# Mutating a minibinder against a DUF3052 domain-containing protein

The target was a DUF3052 domain-containing protein from Croceimicrobium, possibly a single domain of it. Its binding site spanned strands and neighbouring loops and helices, mixing arginines and lysines with hydrophobic side chains.

Target sequence: MDSALLKKMSYKGESPLLLANVPDTLLDTFKDWIEESVAQDHDSALNFAFIFVQKQEDLNQWIDKLCPLMEGDAPLWFAYPKKSSKRFKSEITRDSGWNHIGQYNMEPVRQIAIDEDWSALRFRKLEYIKKLTRRDSMRLSPKK

Starting 64-residue minibinder: QYYYYYPYYRLYAYMAYEFLEENEDIKSKEELKKLFLKEYKEYGIEGDPEIALKYFEEVLDEIQ

Here is the predicted structure of the unmutated complex.
Amino acid sequence: MDSALLKKMSYKGESPLLLANVPDTLLDTFKDWIEESVAQDHDSALNFAFIFVQKQEDLNQWIDKLCPLMEGDAPLWFAYPKKSSKRFKSEITRDSGWNHIGQYNMEPVRQIAIDEDWSALRFRKLEYIKKLTRRDSMRLSPKK
Amino acid sequence: QYYYYYPYYRLYAYMAYEFLEENEDIKSKEELKKLFLKEYKEYGIEGDPEIALKYFEEVLDEIQ
């Protein structure tokens, strides 16, 4: 696997790893993780997860499955199609479609590009995120 | 409240904190800002980098 991508995704050799729904155009890119991945019906602790999603209901089902299984501060990544993608379309964007994960006290903390068609978001449990938003000073919206 | 804006802009604040945690050795505010913008492009981060930089600067001011 590309070492720059592994670094961007905070992968440090964690196991068990779950990878799902890799598009055909990325099978070679992720072939090592495809071989290492546990089965999708795995029901015990995970130390790394990366799921490609396009439909809201699929995303919500994976959120319900994976969030209870993530051990400690394990990286949880979801890839979604870029708005600029001509091959894949989705209503999920960086900024929308993620409300369901909030019930698990998870917040998005990093966004990266995977390739020309896919972006990915990392989520972390609130307990592992430094307390930063005690103030309202970072708004760009109208009138306080 | 501005709930439609808060989850979006909280992502920028969280990204800034992660960046600073990964670059604790850099003390210069200007060097941190330059590197943040460089990585913004290299990582393919979506959105307007000037907006992200505003949140980055706010986080820097809170820490210093």
């Amino acid at each position: 696997m590309d070492s720059a991508l592994l670094k961007k995704m905070s992968y440090k050799g964690e196991s068990p790893l779950l990878l799902a729904n890799v598009p055909d155009t990325l099978l070679d890119t992720f072939k090592d993780w495809i071989e290492e991945s546990v089965a999708q019906d795995h029901d015990s602790a995970l130390n790394f997860a990366f799921i490609f999603v396009q439909k809201q209901e699929d995303l919500n089902q994976w959120i319900d499955k994976l969030c209870p299984l993530m051990e400690g501060d394990a990286p949880l990544w979801f890839a979604y199609p870029k708005k600029s993608s001509k091959r894949f379309k989705s209503e999920i964007t960086r900024d929308s479609g993620w409300n369901h994960i909030g019930q698990y006290n998870m917040e998005p903390v990093r966004q990266i590009a995977i390739d020309e068609d896919w972006s990915a978001l990392r989520f972390r449990k609130l307990e592992y995120i430094k307390k930063l938003t005690r103030r309202d000073s970072m708004r760009l919206s109208p009138k306080k | 409240q501005y709930y439609y804006y808060y989850p979006y802009y909280r992502l920028y604040a969280y990204m800034a904190y992660e960046f600073l945690e990964e670059n604790e050795d850099i003390k210069s505010k200007e060097e941190l800002k330059k590197l943040f913008l460089k990585e913004y492009k290299e990582y393919g981060i979506e959105g307007d980098p000037e907006i992200a930089l505003k949140y980055f600067e706010e986080v820097l001011d809170e820490i210093q």

Every structure and binding outcome here came from computation rather than experiment. Each variant was built on the best design so far, called the parent sequence, and compared with it. Mutations came in threes, so explanations involving any one of them are inferences.

## 1. A13V/E39Q/I63R

Engineered into the starting sequence, A13V/E39Q/I63R tightened predicted binding. In binder helix 1, Ala13 had rested against target Met138, whereas the larger Val13 met Leu140. Positions 39 and 63 made no lasting contact before or after. The binder also shifted, and its Arg10 gained a salt bridge to target Glu107, so either packing or repositioning may have helped. This became the parent sequence.

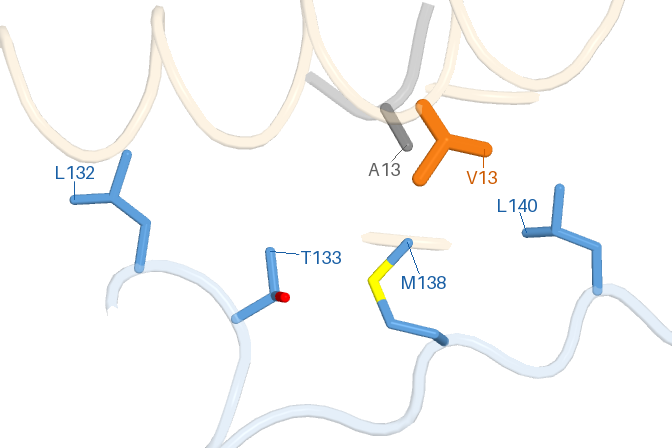
A13V near target Leu132, Thr133, Met138 and Leu140, with the old side chain gray, the new one orange and target residues blue. The close-ups each come from a single predicted structure, whose polar contacts are dashed; the text follows the consensus of the predictions, so the two can differ.

## 2. Y8F/Y43F/E58D

With Y8F/Y43F/E58D, binding was expected to be comparable. Binder Phe8 still touched target Asp95, and Phe43 in helix 2 kept the tyrosine's contacts with target Lys8, Arg110, Ile112 and Ala113, suggesting that neither hydroxyl mattered much. Binder Asp58 gained a salt bridge to target Arg135, while binder Arg10 lost its own. The parent sequence stayed.

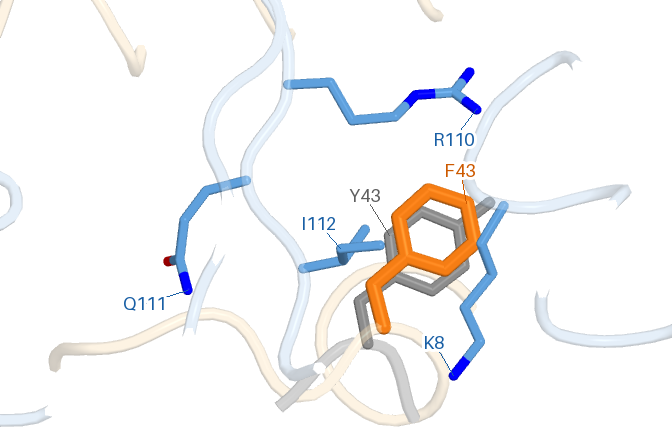
Y43F beside target Lys8, Arg110, Gln111 and Ile112.

## 3. Y14K/I45Q/E46H

The predicted outcome of Y14K/I45Q/E46H was a large loss, with no reliable placement of the binder. In the parent sequence, Tyr14 lay against target Glu107, Val109 and Ile129, and Ile45 against target Gln111. Binder loop residue Glu46 hydrogen-bonded to target Tyr80 and Ser119. Lysine probably suited the partly greasy patch poorly, and histidine was an unlikely substitute for a carboxylate.

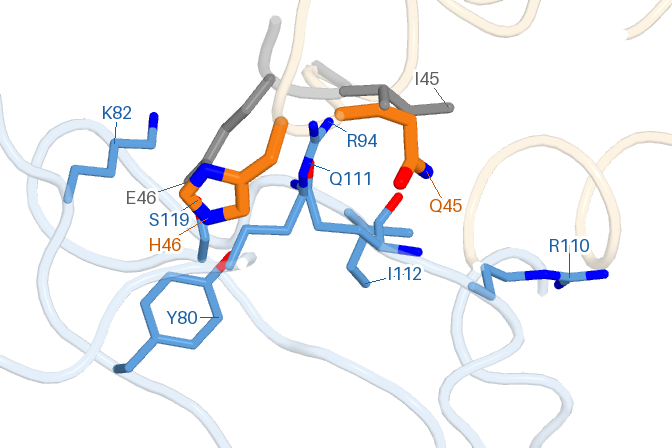
E46H and I45Q laid onto the parent's pose, near target Tyr80, Arg94, Gln111 and Ser119.

## 4. Y9K/E46G/E62I

The Y9K/E46G/E62I variant was predicted to bind worse. Binder Gly46 kept the backbone hydrogen bonds to target Arg94 and Gln111 but had no side chain to reach Tyr80 or Ser119. Binder Lys9 gave up the tyrosine's packing against target Leu140, and Ile62 lost only a glancing contact. The missing hydrogen bonds and packing could both have contributed.

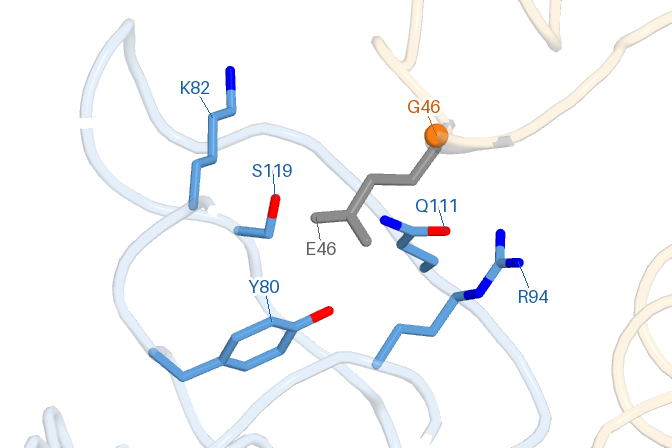
E46G with target Tyr80, Arg94, Gln111 and Ser119.

## 5. P7L/M15D/R63M

P7L/M15D/R63M on the binder sent predicted binding far below the parent sequence. Binder Pro7 had only grazed target Asp95, position 15 brushed target Val109 before and after, and position 63 stayed free, so direct contacts explained little. The pose moved, however, pulling binder Leu11 off target Val109 and Leu121. Aspartate, a poor helix former, may have unsettled helix 1.

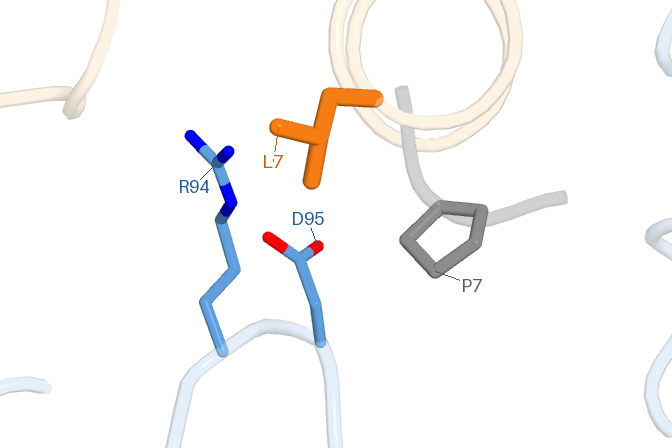
P7L near target Arg94 and Asp95, with the old binder laid onto the new pose.

## 6. L11F/Y43F/G44K

Introduced into the parent sequence, L11F/Y43F/G44K roughly preserved modelled binding. Binder Phe11 occupied much the same spot as leucine, among target Arg94, Pro108, Arg110 and Leu121, exchanging Val109 for Gln111. That spot apparently tolerated a larger hydrophobe. Binder Phe43 held its contacts, and Lys44 traded a backbone hydrogen bond with target Gln111 for packing against Ala113. The mutations were not kept.

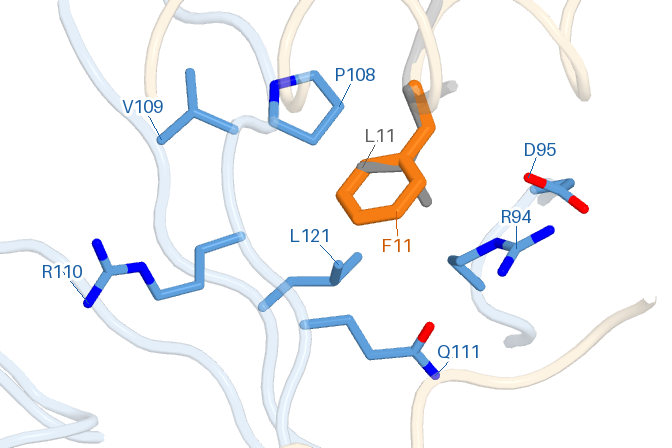
L11F among target Arg94, Pro108, Arg110, Gln111 and Leu121.

## 7. R10D/Y14H/E42F

With R10D/Y14H/E42F, binding was expected to be poorer. Reversing the charge at binder position 10 removed the salt bridge to target Glu107. Binder His14 hydrogen-bonded to the backbone of target Pro108 but left Val109 and Ile129. Binder Phe42 added packing against target Ala4, Lys7 and Lys8, apparently too little to compensate.

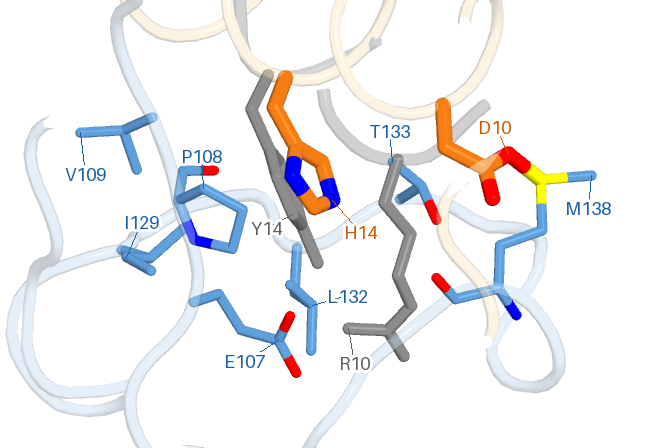
Y14H and R10D near target Glu107, Pro108, Val109, Ile129 and Met138.

## 8. M15L/Y43F/E46L

The computed outcome of M15L/Y43F/E46L was a steep loss, and no trustworthy pose emerged. Y43F had appeared in two neutral variants, and binder Met15 had made only marginal contact. Suspicion therefore fell mainly on E46L, since a leucine side chain cannot hydrogen-bond to target Tyr80 or Ser119.

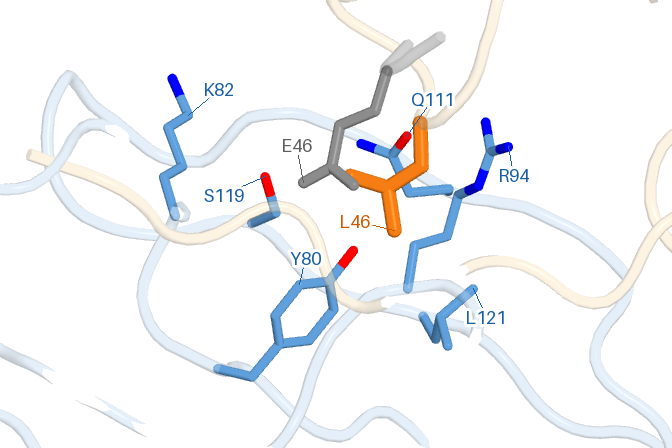
E46L laid onto the parent's pose, beside target Tyr80, Arg94, Gln111 and Ser119.

## 9. P7Y/L11K/M15N

The P7Y/L11K/M15N variant was predicted to bind far worse and could not be placed with confidence. Binder Leu11 had nestled among target Pro108, Val109, Leu121 and nearby arginines, while positions 7 and 15 hardly reached the target. Lysine would have put a positive charge into hydrophobic, already positive surroundings, a plausible cause.

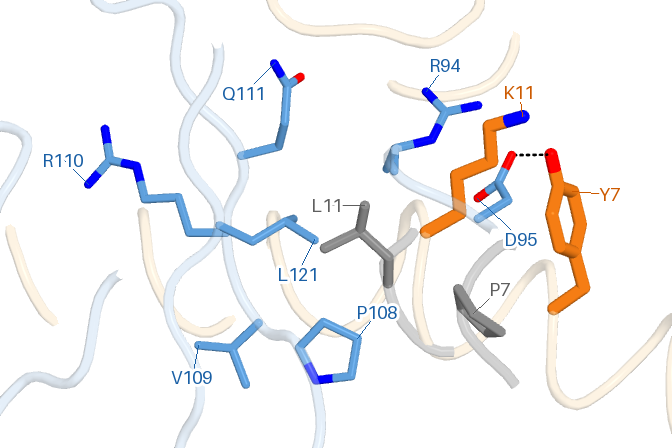
L11K and P7Y with target Arg94, Asp95, Pro108, Val109 and Leu121.

## 10. Y8K/Y14I/Y40D

Y8K/Y14I/Y40D on the binder brought predicted binding sharply down, leaving the pose uncertain. The binder lost aromatic rings that had contacted target Asp95, covered the Val109 and Ile129 patch, and skimmed Arg94, respectively. Branched isoleucine may have fitted that patch less well than a flat ring, though damage to the binder's fold was also possible.

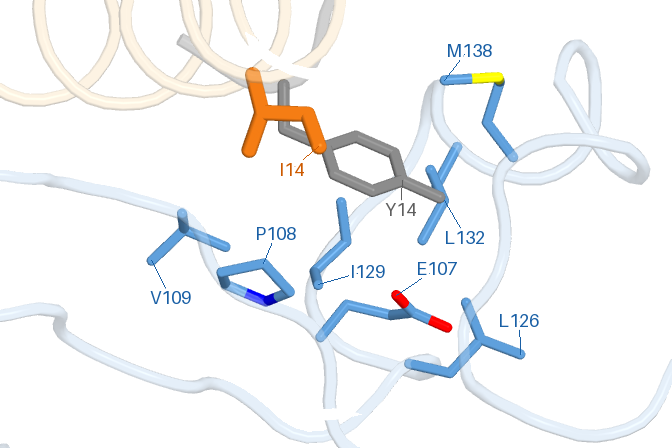
Y14I near target Glu107, Val109, Leu126 and Ile129.

## 11. Y14Q/E46G/Y55R

Built into the parent sequence, Y14Q/E46G/Y55R greatly loosened predicted binding. The binder shifted, and its Gln14 found hydrogen bonds to target Lys131 and Thr133 while leaving Glu107 and Ile129. Binder Gly46 lost all steady contact, and position 55 had none either way. The new polar bonds seemingly could not replace the ring and the loop's anchor.

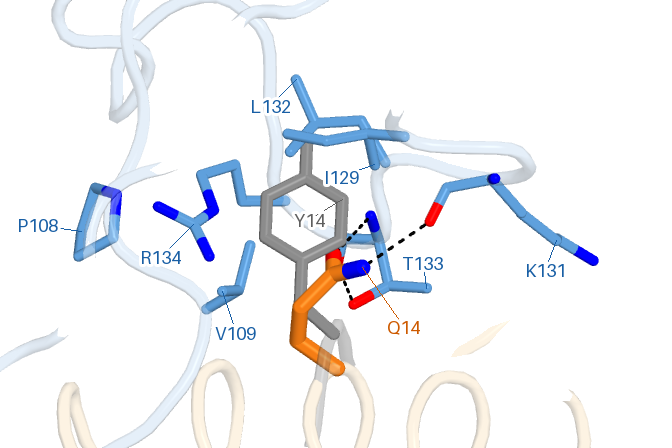
Y14Q beside target Val109, Lys131, Leu132 and Thr133.

## 12. Y2D/Y14F/Y43M

With Y2D/Y14F/Y43M, binding was expected to be much poorer. Yet binder Phe14 and Met43 kept the tyrosines' partners, and position 2 remained off the interface. Elsewhere, binder Tyr12 lost packing against target Arg94, and binder Gly44 its backbone bond to target Gln111. These modest changes did not explain so large a drop.

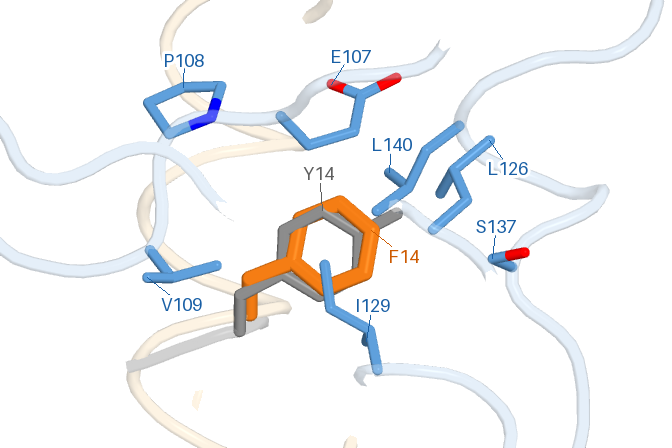
Y14F with target Glu107, Val109, Leu126 and Ile129.

## 13. Y3V/E46L/E62A

The modelled outcome of Y3V/E46L/E62A was a large loss. Binder positions 3 and 62 had little or no contact to lose. Of the glutamate's network, binder Leu46 retained only a backbone hydrogen bond to target Arg94, again suggesting that a hydrophobe was ill suited to this polar site.

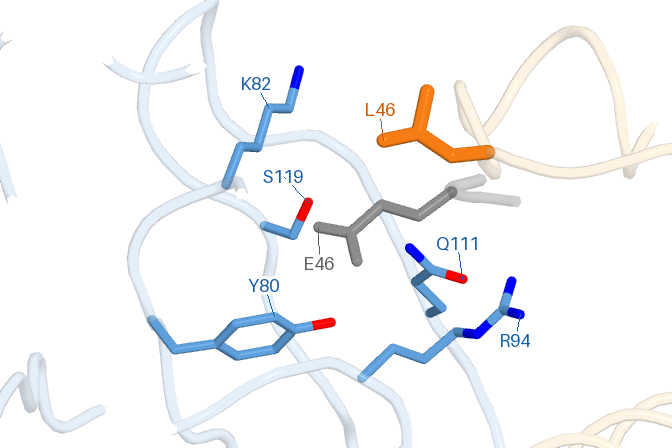
E46L near target Tyr80, Arg94, Gln111 and Ser119.

## 14. Y14F/Y43D/I45A

The Y14F/Y43D/I45A variant was predicted to bind better. Binder Asp43 formed a salt bridge with target Arg110, which the tyrosine had merely leaned on, and kept the backbone bond to Ala113. Binder Phe14 extended its packing to target Leu126, while Ala45 largely withdrew from target Gln111. Since Y14F also appeared in variant 12, the new charge pair was a tempting explanation, though never isolated. This became the parent sequence.

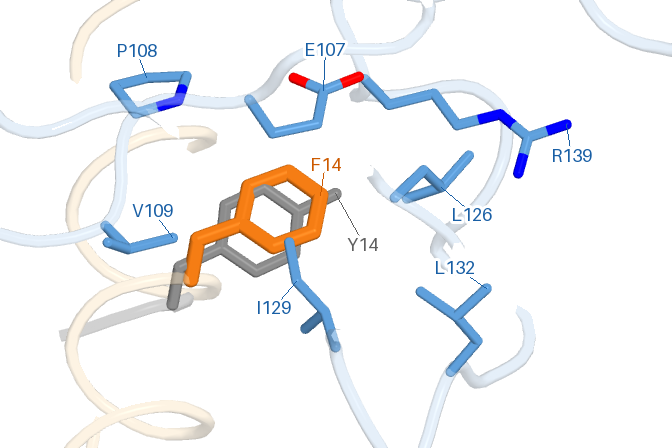
Y14F among target Glu107, Val109, Leu126 and Ile129.

## 15. R10Y/E46F/R63K

R10Y/E46F/R63K on the binder put predicted binding far below the new parent sequence. Binder Phe46 kept the backbone bonds but lost the glutamate's side-chain hydrogen bonds to target Gln111 and Ser119, probably the main cost. Binder Tyr10 added contacts with target Arg139, and position 63 lost a faint touch on target Lys131.

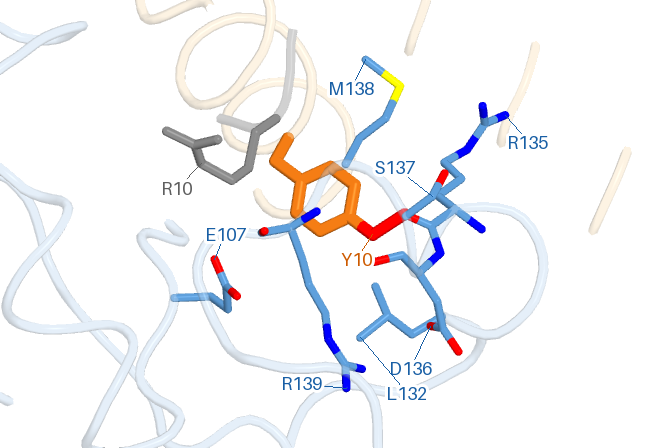
R10Y beside target Glu107, Met138 and Arg139.

## 16. Y8G/E18L/D25E

Engineered into the parent sequence, Y8G/E18L/D25E tightened predicted binding. In helix 1, binder Glu18 had formed salt bridges with target Arg122 and Arg124. Leucine gave these up, stayed against target Val109 and added packing on Arg110, and binder Leu11 regained both of those partners. Positions 8 and 25 made little or no contact. Better nonpolar packing may have outweighed the salt bridges, which often contribute little when exposed to water. These mutations were kept.

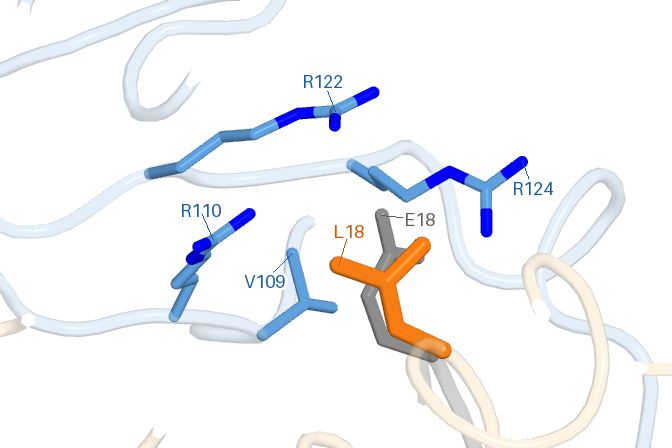
E18L with target Val109, Arg110, Arg122 and Arg124.

## What this target wants from a binder

Variant 16 was the best overall, with far better predicted binding than the start. It carried Y8G/A13V/Y14F/E18L/D25E/E39Q/Y43D/I45A/I63R.

Final sequence: QYYYYYPGYRLYVFMAYLFLEENEEIKSKEELKKLFLKQYKEDGAEGDPEIALKYFEEVLDERQ

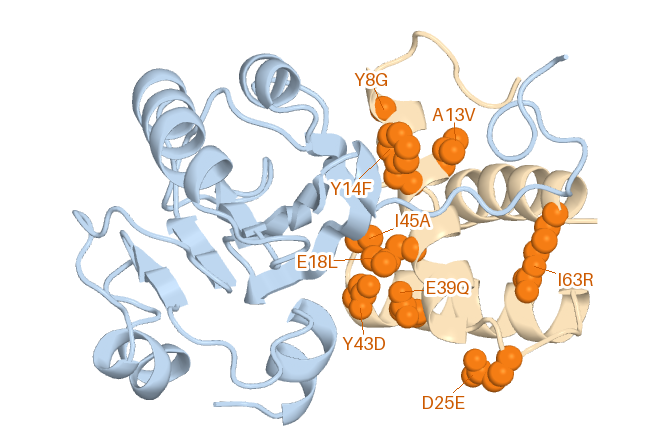
The final complex, with the target pale blue, the binder pale orange and side chains that differ from the start as orange spheres.

The predictions favored a hydrophobic face on binder helix 1. That meant leucine or phenylalanine at 11 against target Pro108 and Leu121, phenylalanine or tyrosine at 14 over target Val109 and Ile129, and, in the best design, leucine at 18 beside target Arg110.

Alongside that face, they favored polar anchors. Binder Glu46 hydrogen-bonded to target Gln111 and Ser119 in the final model, and every variant replacing it fared worse. Binder Asp43 paired with target Arg110 while its backbone held Ala113.

The predictions argued against lysine at binder position 11, against lysine, glutamine, histidine or isoleucine at 14, and against glycine, histidine or hydrophobes at 46. Every variant altering binder Met15 also fell sharply despite its slight contact, although, as throughout, accompanying mutations may have shared the blame.